User: Here is my target, an ATP-binding cassette domain-containing protein from Pseudomonadota: MPEILVEGRDVARRFNQGGADVFALKPASFAIRSGDRIAFLGRSGSGKSTLLHLIAGLDVPTSGSLSWPALGRSRALRPSYIGIAFQAPSLIPTLNVVENVELPLRIMGRIPSPRSQALAALEALGLTNIADKVPQELSGGQAQRVALARAIAPRPKLILADEPTGQLDQSIARQTVDALLDSFAGGDTAVVVATHDSSVAERMTTTWLMDHGELRSSAEMAGA

And my 64-residue starting minibinder: MEKIKEYEIEVNGKTLTFEVDEDGDVLAVKLESDKGEVRLDKDELSEDQINFIQWLVKQLELER

This is the structural model for those sequences.
Amino acid sequence: MPEILVEGRDVARRFNQGGADVFALKPASFAIRSGDRIAFLGRSGSGKSTLLHLIAGLDVPTSGSLSWPALGRSRALRPSYIGIAFQAPSLIPTLNVVENVELPLRIMGRIPSPRSQALAALEALGLTNIADKVPQELSGGQAQRVALARAIAPRPKLILADEPTGQLDQSIARQTVDALLDSFAGGDTAVVVATHDSSVAERMTTTWLMDHGELRSSAEMAGA
Amino acid sequence: MEKIKEYEIEVNGKTLTFEVDEDGDVLAVKLESDKGEVRLDKDELSEDQINFIQWLVKQLELER
């Protein structure tokens, strides 16, 4: 039976703006299991990034409970088990491409060759030729793919990719998603791709829909 | 007096330092190399760069 990597029960997140509460995420219940391939669909501003940041441990729910059963019993999430690629490229501007991809590996420790593993991640996404460039020399689409390489380089148990192809034309976007999924084919790593492009669901086994802060999963929709 | 925590990573002969406050919020990123020091304060970083740095710092705290 696949292990539960993340479990949420009535997880909500709200912000007080202008004296009124705004739900970025309405109460949601969900699970992510080893090997899951989830297309997380929804329009820009619908709440996808809010939920991904909660799952990654970057934010705390306003209410409900969120846990990481297979990753350990600590409430402090170990980031080396979850890789995240943010919607906007988040490259450290003082480091070149391969140095950015090395960062999670050097933090993890006990990696024999962080440079070689970083180069392998870049190669998997077709980025070897820009390994020595600095972030200012990259197109937005190149920067997005580098951030994705950085997220996958540690070979985490869960990958969260927030609009990883939003700066790419359609053919490059397809190649990028295919390369990501191929890199983890046959393994236990769960992959979540948040996107507004519904064609991504054709490559996945589970669909989540975010609409105005309300999460619906394929299992939840099927039981309606 | 607020205390500043520092977290260092060595990359390619360079020293990358993250400065955070007592609450864990990012204050600055420094890079030290043979070319000198470059410092970026938090207002020179994007929200997603800050989020990534906070994610890294959380990892470094777990490895201590």

Where do they meet?

Model: The binder's helix lies across target Leu58, Pro79, Phe86, Ile92 and Ile107, while its strands reach target Thr94, Glu99 and Leu103. All structures and outcomes here are computed predictions, not laboratory measurements. Each variant is made from and compared with the best design so far, and only improvements carry forward.

User: How would you describe the impact of p.Leu16Phe, p.Leu31Phe and p.Leu60Ile on binding?

Model: Strongly negative, by prediction. On the second strand, binder residue 16 trades target Ile92 and Leu103 for Thr94 and Leu95, while the fourth strand loses its packing. The rings may crowd the sheet, though no substitution is isolated.

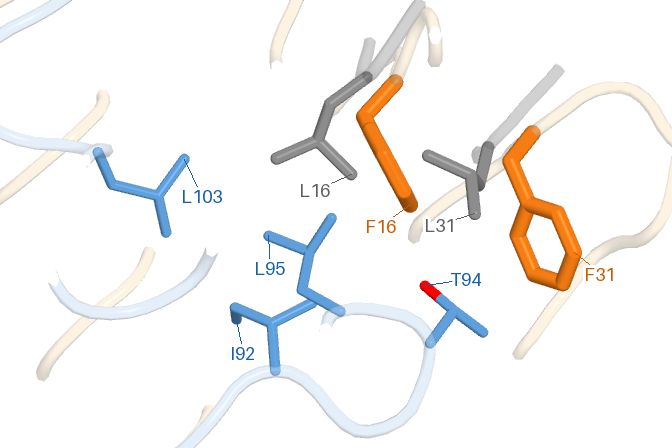
Substitutions p.Leu16Phe and p.Leu31Phe (old side chains gray, new orange) with target Ile92, Thr94, Leu95 and Leu103 (blue). Each close-up shows one of several predicted models, with close polar atoms joined by dashes; the text goes by what most predictions agree on, which may be fewer bonds.

User: Suppose p.Lys14His, p.Phe52Tyr and p.Leu62Glu are introduced. What happens?

Model: Little change is predicted. Binder Tyr52 adds a hydrogen bond to target Arg150, perhaps offsetting the lost salt bridge to target Glu99 and lost packing against Arg78.

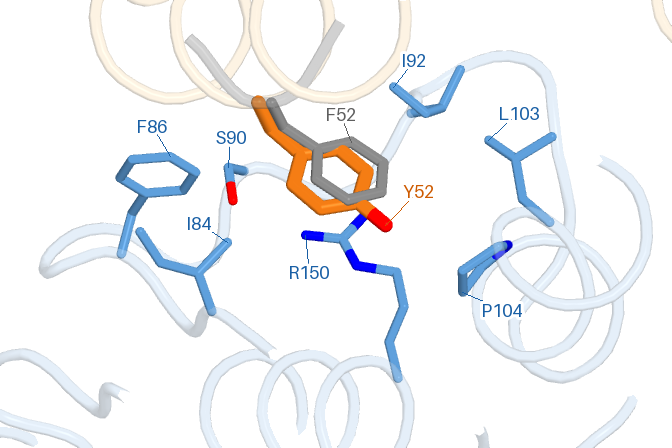
Substitution p.Phe52Tyr with target Phe86, Ile92 and Arg150.

User: Do p.Leu31Arg, p.Gln49Phe and p.Gln54Tyr strengthen or weaken binding?

Model: They are predicted to weaken it. Binder Phe49 cannot make glutamine's hydrogen bond to the target Leu91 backbone. It reaches target Ile92, possibly displacing binder Phe52 and Ile53, which both lose that contact.

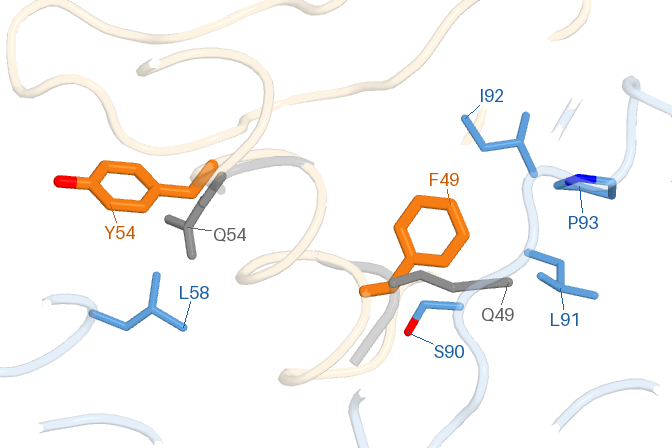
Substitutions p.Gln49Phe and p.Gln54Tyr with target Leu58, Leu91 and Ile92.

User: Would you keep p.Ile53Thr or drop it?

Model: Predicted binding doesn't shift, so isoleucine stays. The smaller threonine only grazes target Ile92, suggesting that this helix contact is dispensable.

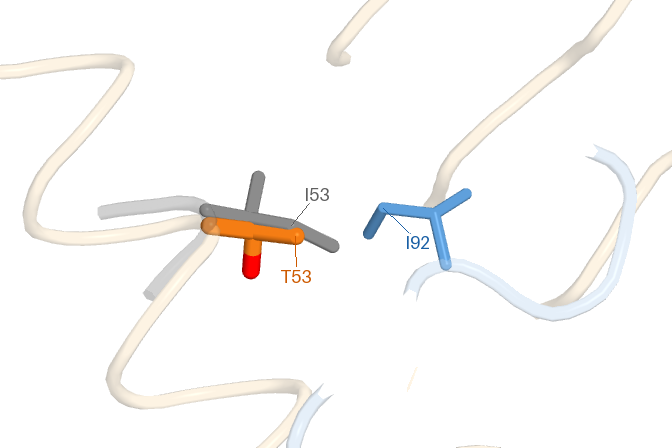
Substitution p.Ile53Thr with target Ile92.

User: Rate p.Glu10Arg, p.Gln49Met and p.Leu60Tyr as positive, negative or null for affinity.

Model: Null, as modelled. Binder Tyr60 still rests against target Ile107. Binder Met49 loses the hydrogen bond to target Leu91, so that loss alone probably doesn't explain the earlier setback with phenylalanine here.

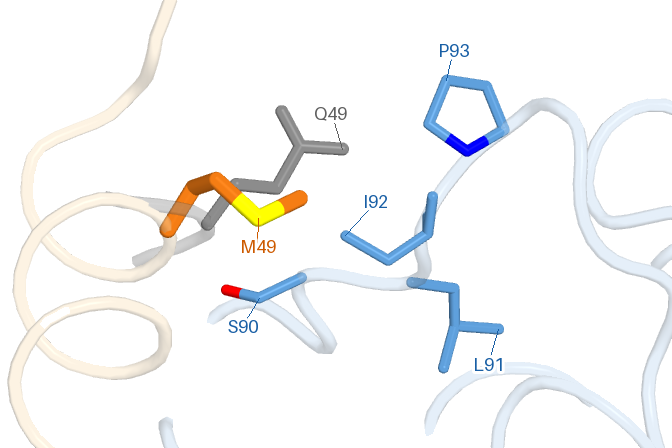
Substitution p.Gln49Met with target Ser90 through Pro93.

User: Does p.Leu56Ala hold the target more firmly than the best design so far?

Model: Yes, firmer binding is predicted, and it carries forward. This helix position nearly lets go of target Ile107, while binder Phe52 gains target Leu103. A smaller side chain may let the helix settle better.

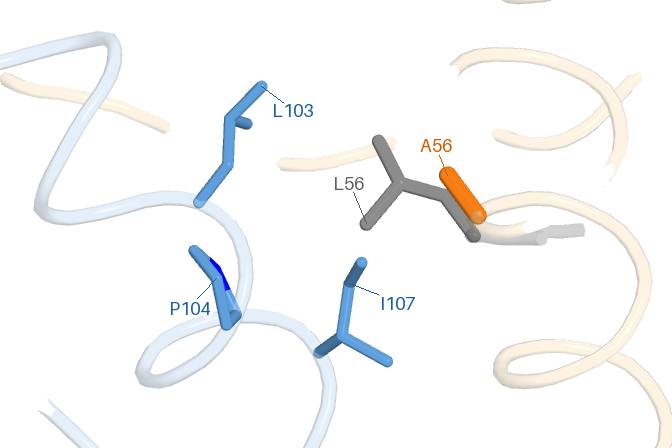
Substitution p.Leu56Ala with target Leu103, Pro104 and Ile107.

User: What impact do p.Asn12Glu, p.Asp48Ser and p.Phe52Tyr have?

Model: A positive one in the prediction, so all carry forward. In a binder loop, Glu12 forms salt bridges with target Arg106 and Arg115, despite the like charge of nearby Glu102. Binder residue 48 sheds its charge and trades target Phe86 for Ala88, while binder Tyr52 keeps target Phe86 and Arg150. Which change matters is unresolved.

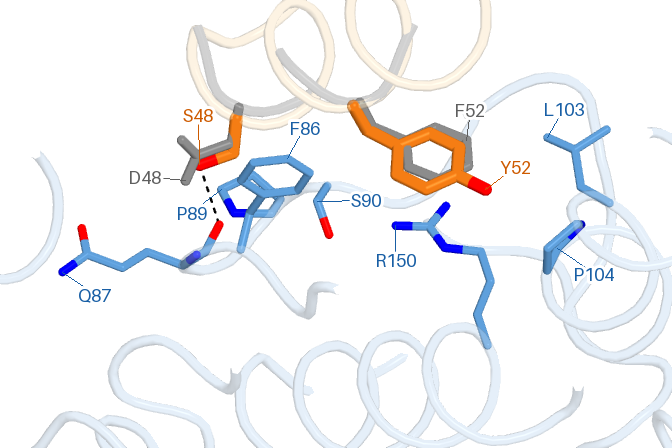
Substitutions p.Phe52Tyr and p.Asp48Ser with target Phe86, Ser90 and Arg150.

User: Suppose p.Glu12Ile, p.Leu45Ile and p.Ser48Glu go in. What happens?

Model: Binding is expected to weaken. Binder Ile12 cannot form those salt bridges, binder Ile45 scarcely reaches target Pro93, and binder Glu48 puts a charge beside target Pro89 and Ser90. Any of these could contribute.

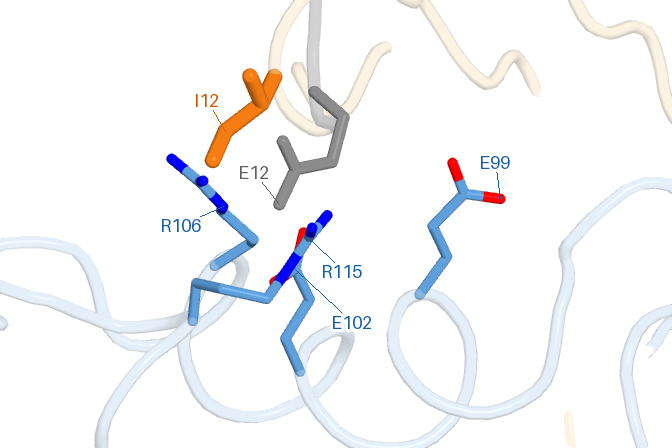
Substitution p.Glu12Ile with target Glu102, Arg106 and Arg115.

User: Do p.Glu10Ser, p.Asn51Glu and p.Leu62Asp strengthen or weaken binding?

Model: Neither; predicted binding stays about the same. Binder Glu51 gains a hydrogen bond to target His53, perhaps balancing binder Asp62's faded contact with target Ser74 and Leu77.

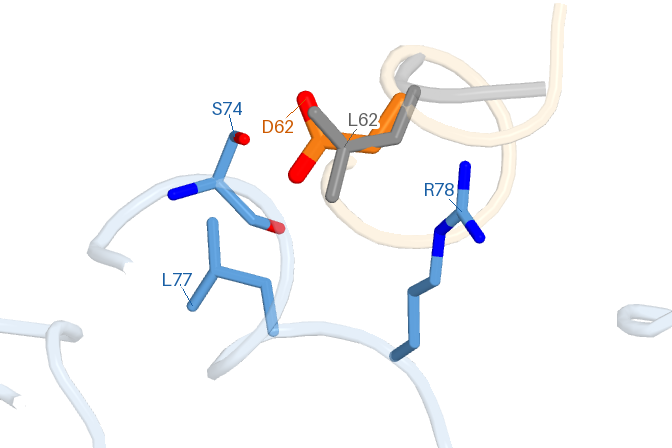
Substitution p.Leu62Asp with target Ser74, Leu77 and Arg78.

User: Would you keep or drop p.Trp55Phe, p.Gln59Met and p.Leu62Ala?

Model: Keep them; predicted binding improves. Binder Phe55 retains target Leu58 and Ile84 and adds Pro79 and Ile82. Binder Met59 gives up a hydrogen bond to the target Leu77 backbone but reaches Pro104 and Ile107, and binder Ala62 meets target Pro79. Together they seem to fit this hydrophobic patch more closely.

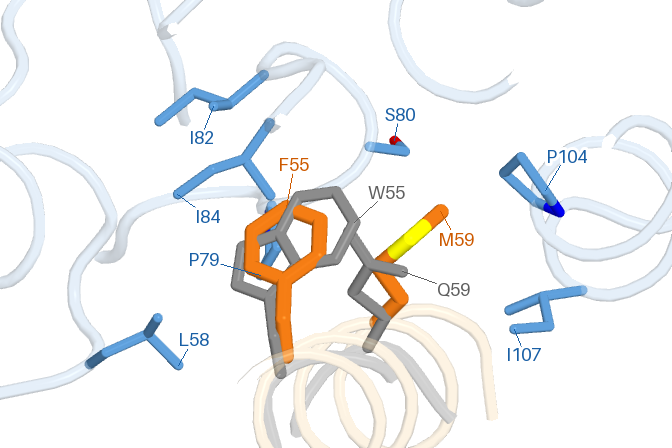
Substitutions p.Trp55Phe and p.Gln59Met with target Leu58, Pro79, Ile82 and Ile107.

User: How do you rate p.Glu12Asn for affinity?

Model: Null, by prediction. Binder Asn12 exchanges the salt bridges for a hydrogen bond to target Glu99. That suggests the earlier gain doesn't depend on those bridges.

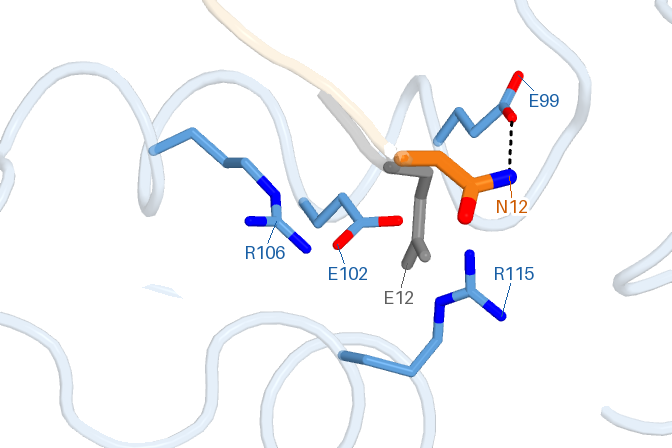
Substitution p.Glu12Asn with target Glu99, Arg106 and Arg115.

User: Do p.Leu45Trp, p.Gln49Tyr and p.Lys58Ile leave the target bound more firmly?

Model: No, less firmly, as modelled. Binder Trp45 loses target Pro93, binder Tyr49 loses the hydrogen bond to target Leu91, and binder Ile58 leaves target Gly57 and Leu58 for Pro79. Large rings may fit poorly around the helix's start.

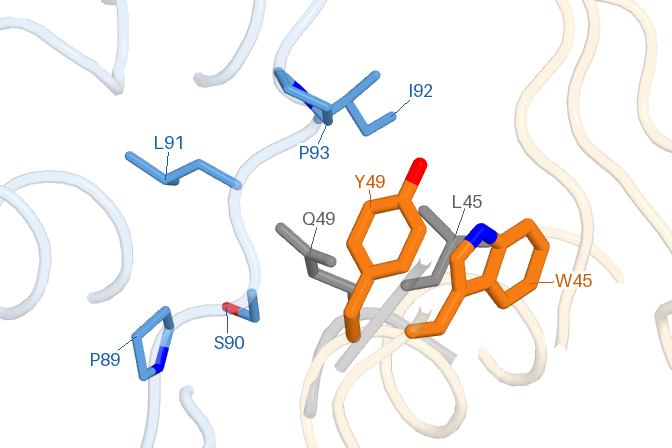
Substitutions p.Gln49Tyr and p.Leu45Trp with target Pro89 through Pro93.

User: How would you describe the impact of p.Lys14Arg?

Model: Negligible in the prediction. Either positive side chain forms a salt bridge from the binder's second strand to target Glu99.

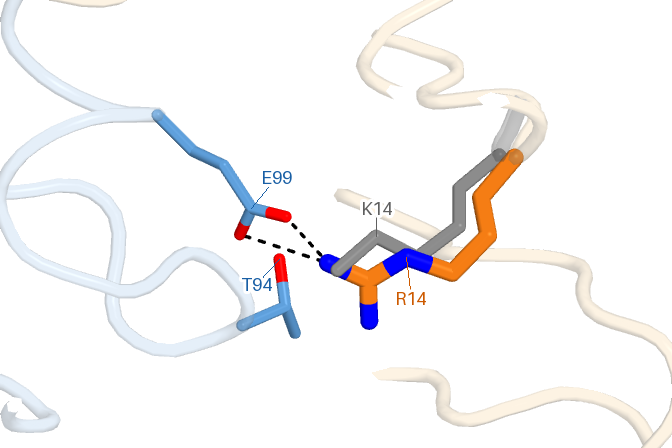
Substitution p.Lys14Arg with target Thr94 and Glu99.

User: Suppose the binder takes p.Leu45Gln, p.Asn51Asp and p.Glu63Ile. What then?

Model: Predicted binding weakens greatly. The binder cannot be placed reliably, so its new contacts are unknown. Plausible costs include losing binder Leu45's packing against target Pro93 and binder Glu63's salt bridges to target Arg78 and Arg110.

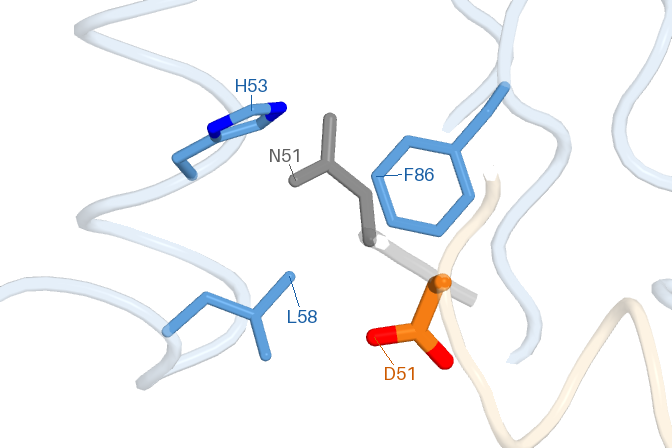
Substitution p.Asn51Asp, laid onto the earlier design's pose, with target His53, Leu58 and Phe86.

User: Does p.Ser48Ala strengthen or weaken binding?

Model: Neither, by prediction. Alanine loses the hydrogen bond to the target Gln87 backbone but sits against target Ala88 and Ser90, so the hydroxyl appears optional.

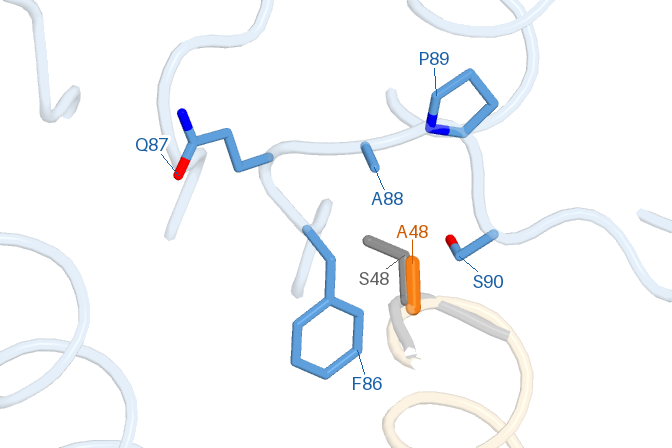
Substitution p.Ser48Ala with target Gln87, Ala88 and Ser90.

User: Keep or drop p.Tyr52Phe, p.Gln54His and p.Leu60Met?

Model: Either would do; predicted binding holds steady, so the best design so far stands. Binder Phe52 keeps target Phe86 and Arg150 and adds Ile92 and Leu103, binder His54 meets target Leu58, and binder Met60 keeps target Ile107. The extra packing brings no evident benefit.

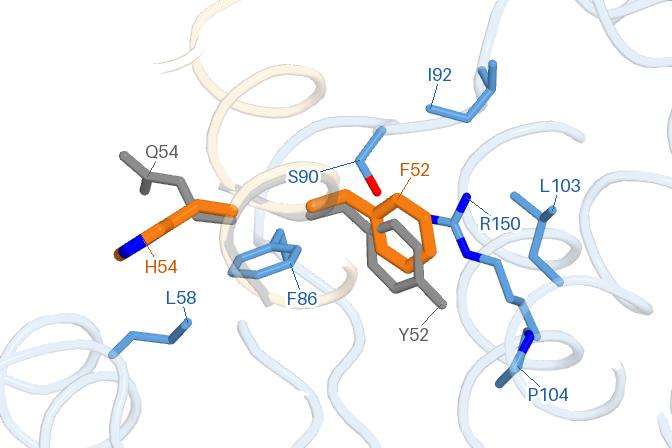
Substitutions p.Tyr52Phe and p.Gln54His with target Leu58, Phe86 and Arg150.

User: Rate p.Glu12Tyr, p.Tyr52Val and p.Phe55Tyr for affinity.

Model: Negative, as computed. Binder Tyr55 hydrogen-bonds to the target Ile82 backbone but loses Pro79, and binder Val52 offers target Phe86 no ring. Yet binder Tyr12 hydrogen-bonds to target Glu102, Arg106 and Arg115, so the contacts give no clear explanation.

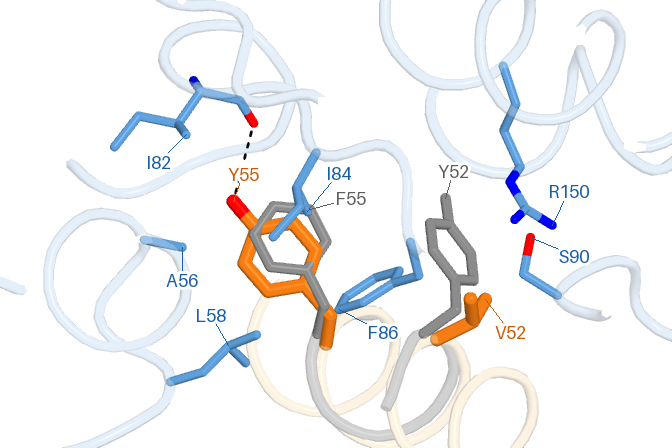
Substitutions p.Phe55Tyr and p.Tyr52Val with target Ile82, Phe86 and Arg150.

User: Which design is best overall?

Model: The one carrying p.Asn12Glu, p.Asp48Ser, p.Phe52Tyr, p.Trp55Phe, p.Leu56Ala, p.Gln59Met and p.Leu62Ala. Its interface is confidently modelled, and it is predicted to bind far better than the starting design: MEKIKEYEIEVEGKTLTFEVDEDGDVLAVKLESDKGEVRLDKDELSESQINYIQFAVKMLEAER

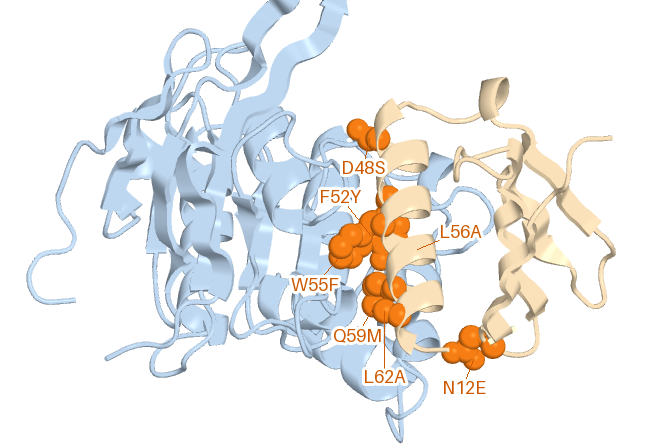
The final complex, with the target pale blue, the binder pale orange and substituted side chains as orange spheres.

User: What does this target want from a binder?

Model: The predictions favor a closely fitting, largely hydrophobic helix face. That means phenylalanine or tyrosine at binder position 52, against target Phe86 and Arg150, and a small alanine at 56, the only improvement isolated to one substitution. Binder Phe55, Met59 and Ala62 are favored as a group around target Pro79.

Around this core, binder Leu45 covers target Pro93, and position 48 suits a small, uncharged serine or alanine. At the polar edges, binder Glu63 pairs with target Arg78 and Arg110, lysine or arginine at binder position 14 pairs with target Glu99, and binder position 12 accepts glutamate or asparagine.

The predictions disfavor variants that put rings at binder positions 16 and 31 or at 49, replace Leu45 or Glu63, or combine Tyr12, Val52 and Tyr55. Each warning comes from grouped substitutions, so individual blame remains uncertain.